# Shaping a minibinder against a glutaredoxin

A tyrosine projects from a helix of the target, a glutaredoxin from Candidatus Nanohaloarchaea, offering a ring to pack against and a hydroxyl for hydrogen bonds.

Target sequence: MKEDTRTDKERKQGQSNSEKHGIKVYTTPSCPYCHKLKNWLDENGYVYSEYDVSSNREKAKEMYERTGEKGVPQTFVDGNEIIGFKPSRIKQVVESQ

Starting binder, 68 residues: SSNYKKKFLEEFEQTPDQMDEEEDLDAFREIMISEFGGKDNPEVRRQLSEANREAKEEFREIKKRKKR

Structure prediction before any mutation:
């Protein structure tokens, strides 16, 4: 039986972003910039994990302990904590390795 | 007839530290164009380009104030 369920698109276009960088986005459902950021990530081929901090207290605590900031969105990638809608910074981190 | 520009500017102003670079504003504009289905709507593109220029001017003023 088959074991590989990943799409060819994800494997070729992501340039291993989802596997190498582990992009994690902390959001709430009512956050306009969070929706904008997720849409930007999707349109640009990034794969990421999303945590809804309004319903996941453990993740909300983790976010605050790492950055000292409660505001969303926050993006964690390769030991970088990016607070706000900052696609340019996300690209910089991913492209710099 | 000007709803798109207003919505852009209202969303741009919702957090004090939303963006670092003008490239971030360009990305924000492109997403809003997509949300309004504006790839085929010149009025959406026109209004959001105008709003983006205004937002960049305000963004530059915000950055100047933070350099104290």
């Amino acid at each position: 039986m088959k074991e590989d369920t990943r799409t060819d698109k994800e494997r070729k276009q992501g340039q291993s972003n989802s596997e190498k960088h582990g992009i994690k986005v902390y959001t709430t459902p009512s956050c306009p910039y969070c929706h904008k950021l997720k849409n930007w990530l999707d349109e640009n081929g990034y794969v990421y994990s999303e945590y809804d901090v309004s319903s996941n207290r453990e993740k909300a605590k983790e976010m605050y302990e790492r950055t000292g900031e409660k505001g969303v969105p926050q993006t964690f990638v390769d030991g970088n904590e990016i607070i706000g809608f900052k696609p340019s910074r996300i690209k910089q981190v991913v492209e710099s390795q | 007839s000007s709803n798109y520009k207003k919505k852009f500017l209202e969303e741009f102003e919702q957090t004090p530290d939303q963006m670092d670079e003008e490239e971030d504003l360009d990305a924000f504009r492109e997403i809003m164009i997509s949300e309004f289905g504006g790839k085929d709507n010149p009025e959406v593109r026109r209004q959001l380009s105008e709003a983006n220029r205004e937002a960049k001017e305000e963004f530059r003023e915000i950055k100047k104030r933070k350099k104290r």

The binder meets this site with its first two helices and their connecting loop. Each step edits the incumbent, the best binder so far. All structures and outcomes are computed rather than measured, and may be mistaken.

## 1. Positions 12, 24 and 28

Changing phenylalanine 12 to leucine, aspartate 24 to threonine and phenylalanine 28 to asparagine is predicted to destabilize the complex greatly. No reliable pose emerges. In the incumbent's second helix, Asp24 hydrogen-bonds to target Ser88, while Phe28 lies against target Tyr33, Lys36 and Phe85. Losing either the carboxylate or that ring could be costly.

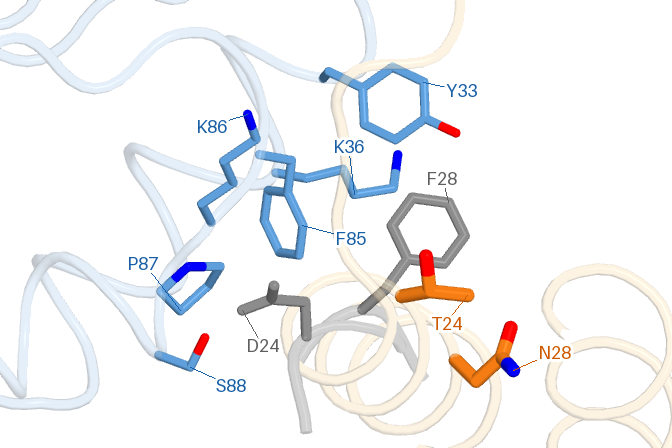
Thr24 and Asn28 overlaid on the earlier pose near target Tyr33 and Ser88, with old side chains gray, new ones orange and target residues blue. Only one of the repeated predictions is pictured each time, with dashes for its possible hydrogen bonds; a bond that most other predictions lack is treated as absent in the text.

## 2. Positions 15, 18 and 19

With threonine 15 to phenylalanine, glutamine 18 to alanine and methionine 19 to leucine, the design scores far below the incumbent. Its placement is uncertain. All three original residues, around the first helix's end, touch target Tyr33, so added hydrophobicity alone appears insufficient there.

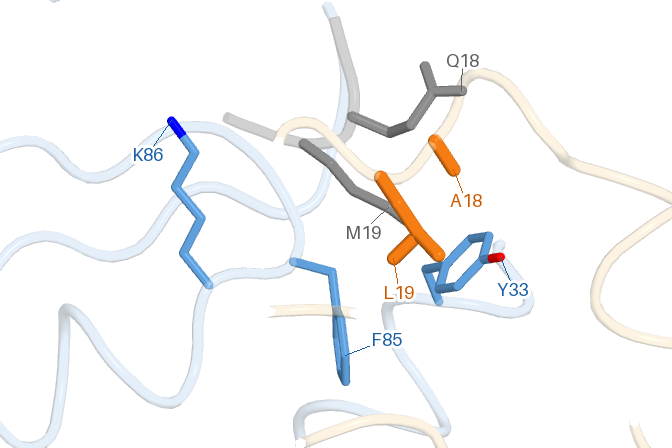
The edits to Ala18 and Leu19 beside target Tyr33 and Phe85.

## 3. Positions 15, 28 and 35

Threonine 15 to tryptophan, phenylalanine 28 to glutamine and glutamate 35 to tryptophan together score below the incumbent. Trp15 still meets target Tyr33, and Gln28 hydrogen-bonds to it but loses target Phe85. Trp35 trades a salt bridge with target Lys36 for packing. The new contacts apparently fail to repay these losses.

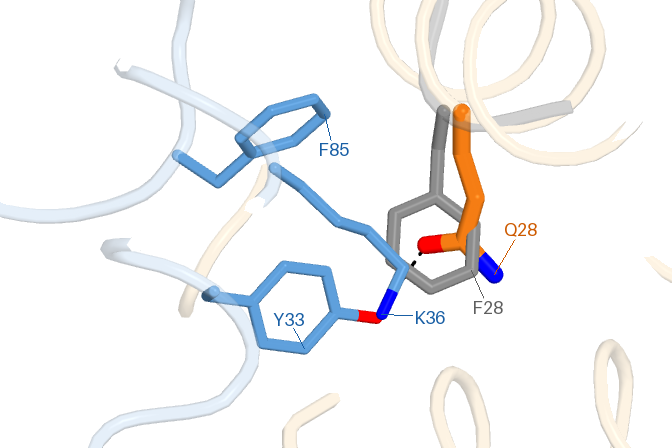
The edit to Gln28 among target Tyr33, Lys36 and Phe85.

## 4. Positions 17, 19 and 21

Aspartate 17 to glutamate, methionine 19 to phenylalanine and glutamate 21 to leucine are predicted to destabilize the complex severely. The binder's loop originally rests Met19 against target Tyr33 and Phe85, and Glu21 against target Ser88. A rigid ring may fit worse than flexible methionine, though there is no dependable pose to check.

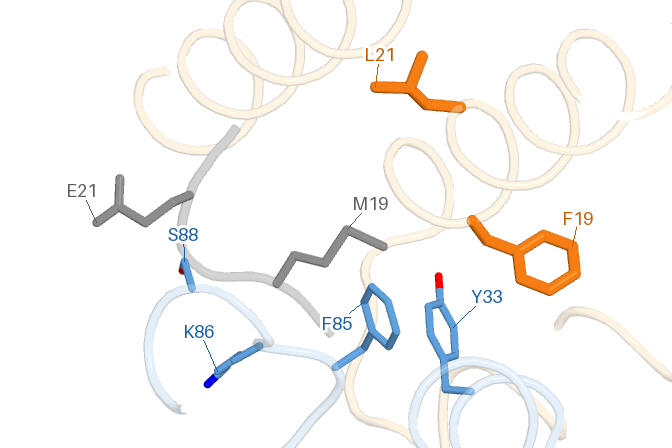
The edits to Phe19 and Leu21, overlaid on the earlier pose near target Phe85 and Ser88.

## 5. Positions 17, 31 and 40

The variant with aspartate 17 to glycine, isoleucine 31 to valine and aspartate 40 to glutamate scores far below the incumbent. It cannot be placed confidently. Valine trims a side chain touching target Lys36, Asn39 and Trp40, while glycine may loosen the first helix.

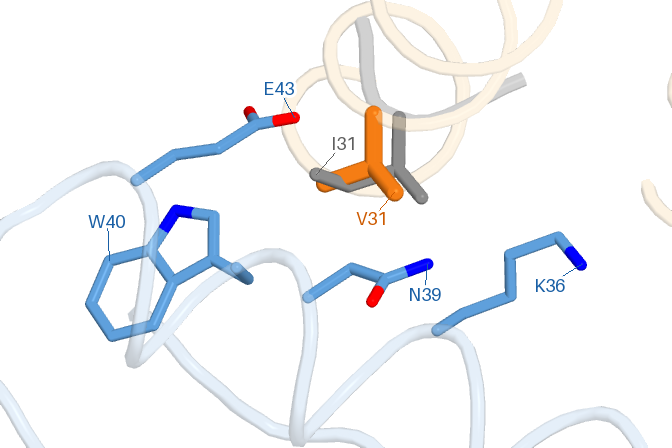
The edit to Val31 near target Lys36, Asn39 and Trp40.

## 6. Positions 15, 18, 31 and 52

Threonine 15 to methionine, glutamine 18 to methionine, isoleucine 31 to valine and asparagine 52 to methionine are predicted to stabilize the complex. This design becomes the incumbent.

Met15 stays against target Tyr33. Met18 keeps that same contact and the backbone hydrogen bond with target Phe85, while reaching target Pro73 and Gly84. Val31 lets go of target Asn39, and Met52 makes no lasting contact. Flexible nonpolar chains plausibly mould around the tyrosine, though no edit is isolated. Valine 31 is evidently tolerable here, which shifts suspicion in step 5 toward glycine.

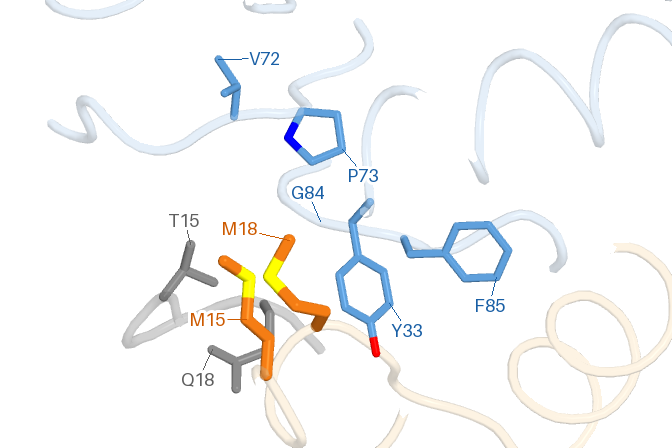
The edits to Met15 and Met18 near target Tyr33, Pro73 and Gly84.

## 7. Positions 14, 15, 24 and 30

Combining glutamine 14 to arginine, methionine 15 to alanine, aspartate 24 to glutamate and glutamate 30 to lysine scores far below the incumbent. The pose is unresolved. Alanine probably uncovers target Tyr33, and the longer Glu24 may misalign the hydrogen bonds to target Ser88 despite keeping the charge.

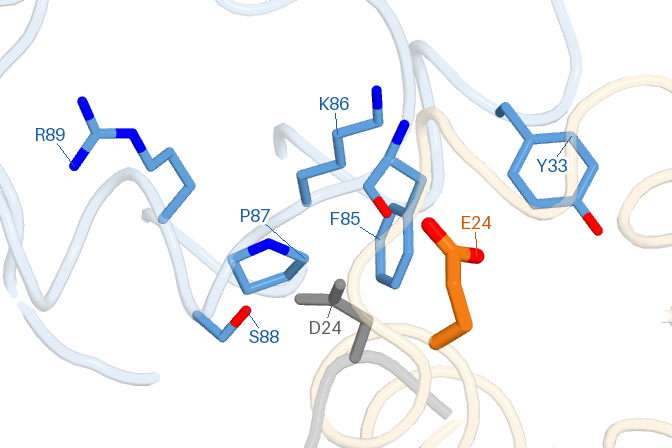
The edit to Glu24, overlaid on the earlier pose near target Lys86 and Ser88.

## 8. Positions 11, 12 and 17

Glutamate 11 to arginine, phenylalanine 12 to alanine and aspartate 17 to threonine are predicted to destabilize the complex sharply. No convincing arrangement is found. In the first helix, Glu11 pairs with target Lys36, so arginine could turn attraction into repulsion. Removing the binder's Phe12 ring might also disturb its fold.

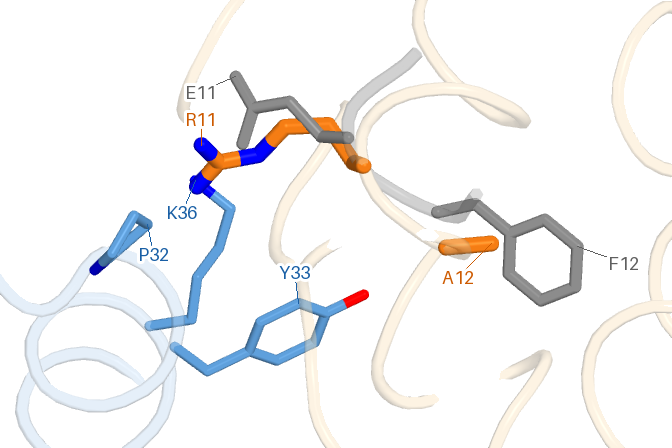
The edits to Arg11 and Ala12, overlaid on the earlier pose near target Tyr33 and Lys36.

## 9. Positions 15, 18, 28 and 31

Next come methionine 15 to isoleucine, methionine 18 to leucine, phenylalanine 28 to methionine and valine 31 to leucine, which score far below the incumbent. Leu18 loses target Tyr33 and Pro73, and Met28 loses target Lys36 and Phe85. Ile15 holds its contact and Leu31 gains neighbours, but binder Ser34 no longer bonds to target Glu43. Since every replacement is nonpolar, shape seems to matter.

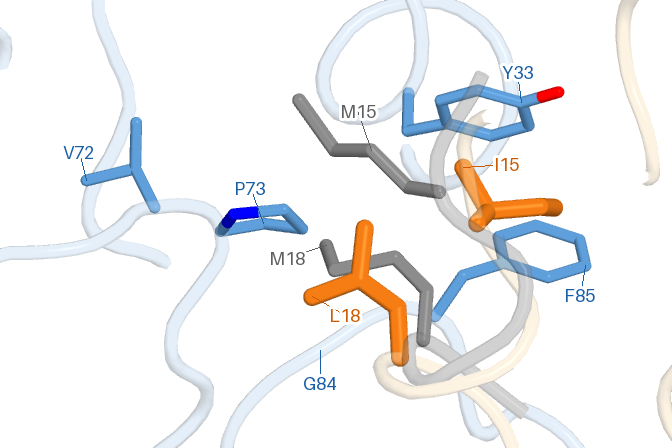
The edits to Ile15 and Leu18 near target Tyr33, Pro73 and Gly84.

## 10. Positions 34, 52 and 63

Serine 34 to lysine, methionine 52 to phenylalanine and lysine 63 to leucine are predicted to destabilize the complex. Lys34 replaces a hydrogen bond to target Glu43 with a salt bridge. An exposed ion pair may gain little, or the two third-helix edits, away from the interface, may carry the cost.

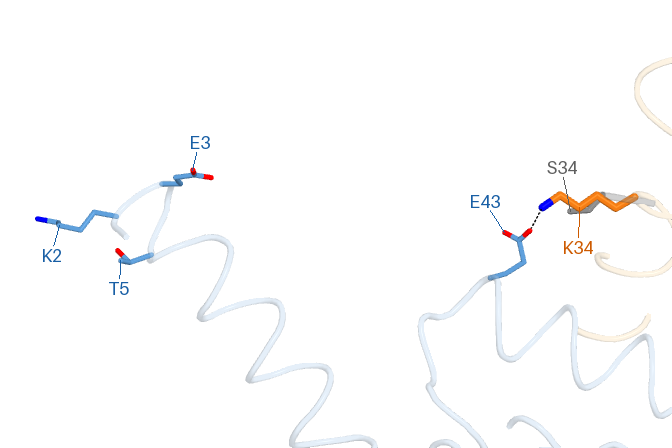
The edit to Lys34 near target Glu43 and Thr5.

## 11. Positions 15, 20 and 28

After methionine 15 to valine, aspartate 20 to glutamate and phenylalanine 28 to glutamate, the design scores below the incumbent. Val15 loses target Tyr33, and Glu20 moves its salt bridge from target Lys86 to target Arg89. Glu28 pairs with target Lys36 as binder Glu35 loses that pairing, suggesting that charges are merely reshuffled while methionine's packing disappears.

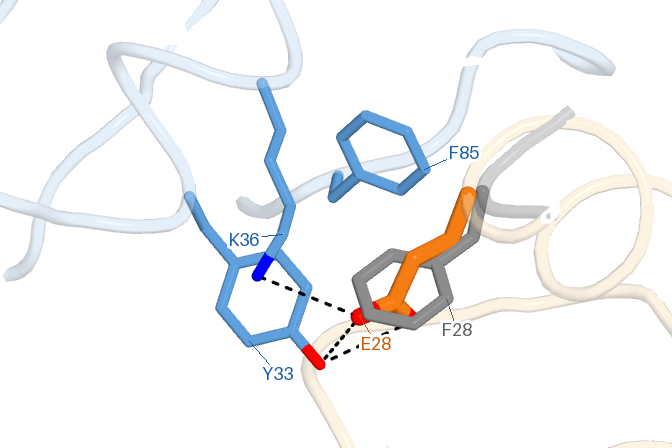
The edit to Glu28 among target Tyr33, Lys36 and Phe85.

## 12. Positions 30, 33, 57 and 58

Glutamate 30 to lysine, isoleucine 33 to leucine, glutamate 57 to arginine and glutamate 58 to isoleucine score about level with the incumbent, which stays. Glu30 only grazes target Trp40 and Glu43, and none of the replacements holds a contact. Lys30 therefore looks an unlikely cause of the loss in step 7.

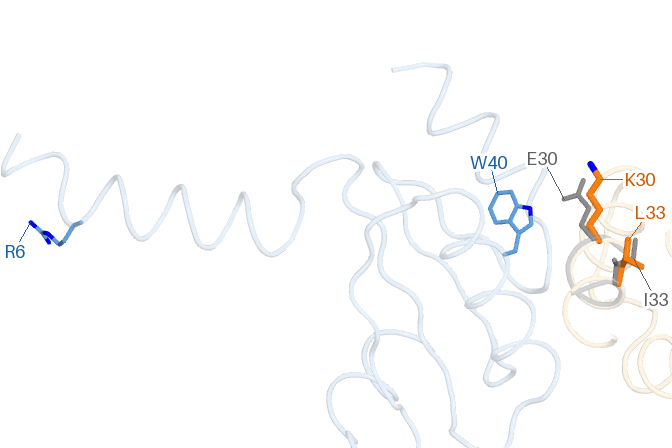
The edits to Lys30 and Leu33, with target Arg6 and Trp40.

## 13. Positions 18, 31, 39 and 61

Together, methionine 18 to glutamine, valine 31 to isoleucine, lysine 39 to glutamate and glutamate 61 to lysine are predicted to destabilize the complex. Gln18 adds a hydrogen bond to the backbone of target Phe85 but loses target Pro73, while Ile31 regains target Asn39. This fits a preference for Met18 or Val31, although two charge reversals outside the interface cloud the comparison.

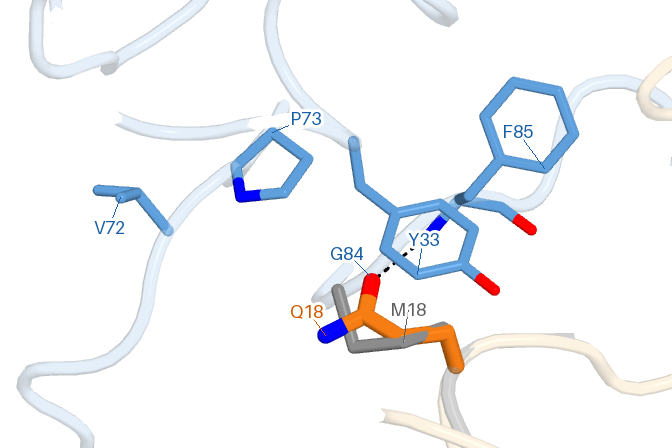
The edit to Gln18 near target Tyr33, Pro73 and Phe85.

## 14. Positions 3, 16 and 33

With asparagine 3 to lysine, proline 16 to lysine and isoleucine 33 to leucine, the design scores above the incumbent and replaces it. None of these residues steadily touches the target, yet contacts shift. Binder Gln14 settles against target Tyr33, and Met15 reaches target Lys36 and Phe85. Meanwhile Met18 leaves target Pro73, and target Tyr33 loses its contact with binder Met19 and its hydrogen bond to the Glu11 backbone.

Proline lacks the amide hydrogen that helices use, so replacing it may let the first helix seat better. That remains an inference.

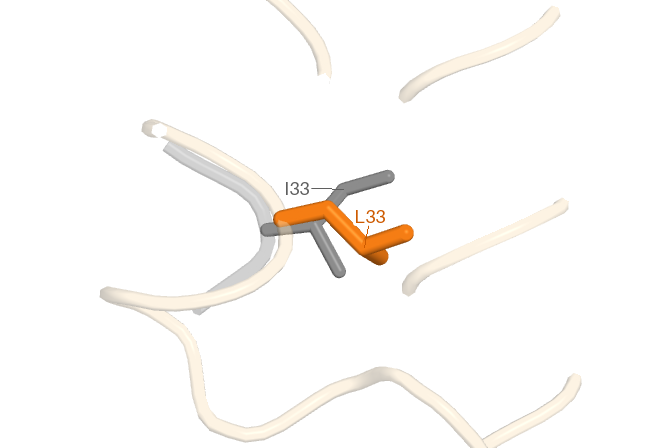
The edit to Leu33, with no target residue close enough to draw.

## 15. Positions 15, 24, 27 and 30

Methionine 15 to glutamine, aspartate 24 to valine, alanine 27 to tryptophan and glutamate 30 to valine are predicted to destabilize the complex greatly. No trustworthy pose remains. Binder Ala27 nestles against target Trp40, Phe85 and Pro87, where tryptophan probably cannot fit. Valine's side chain cannot hydrogen-bond to target Ser88, and Gln15 brings polarity to an aromatic patch.

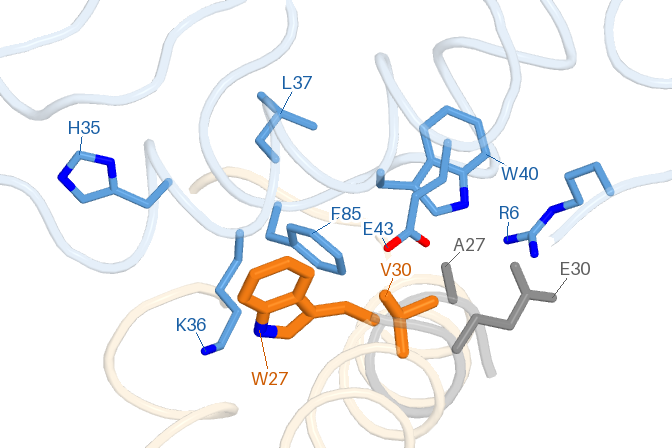
The edits to Trp27 and Val30, overlaid on the earlier pose near target Trp40 and Phe85.

## 16. Positions 2, 17, 25 and 36

A design carrying serine 2 to asparagine, aspartate 17 to glutamate, leucine 25 to phenylalanine and phenylalanine 36 to asparagine scores below the incumbent. These positions hold no steady target contact before or after, so the interface does not explain the result.

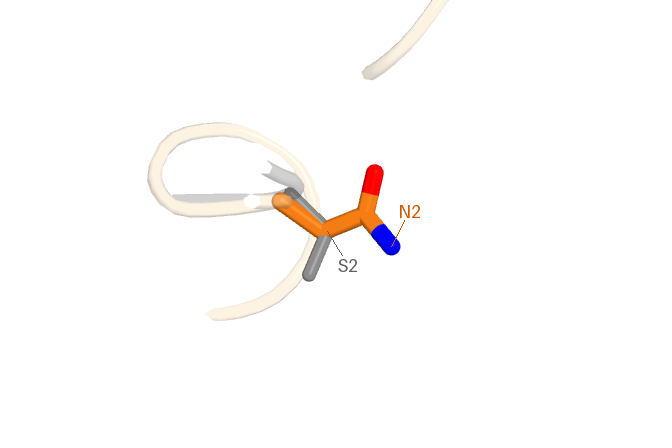
The edit to Asn2, with the old binder overlaid on the new pose and no target residue close enough to draw.

## What this target wants

The best design comes from step 14, carries the edits of steps 6 and 14, and scores far above the start.

Final sequence: SSKYKKKFLEEFEQMKDMMDEEEDLDAFREVMLSEFGGKDNPEVRRQLSEAMREAKEEFREIKKRKKR

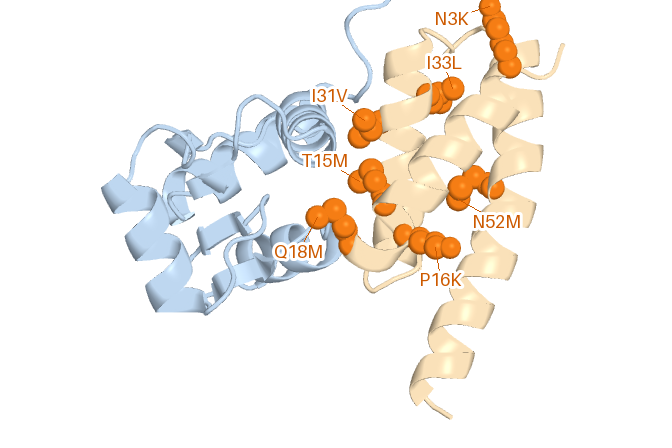
The final complex, with the target pale blue, the binder pale orange and side chains that differ from the start as orange spheres.

Because edits always come in groups, individual preferences are tentative. The predictions favor a nonpolar centre over target Tyr33 and Phe85, built from flexible methionines at binder positions 15, 18 and 19 and an aromatic ring at 28. Small Ala27 and Val31 suit the surface by target Trp40.

Around that centre, they favor well-placed polar groups. Binder Glu11 and Glu35 pair with target Lys36, and Asp20 with target Lys86. Binder Asp24 hydrogen-bonds to target Ser88, Ser34 to target Glu43, and the backbone of Met18 to that of target Phe85.

The same predictions argue against proline at binder position 16, glycine at 17, short side chains at 15, bulk at 27, a positive charge at 11, and replacing Asp24 or Phe28. An added hydrogen bond or salt bridge does not ensure better predicted binding, especially when central packing is lost.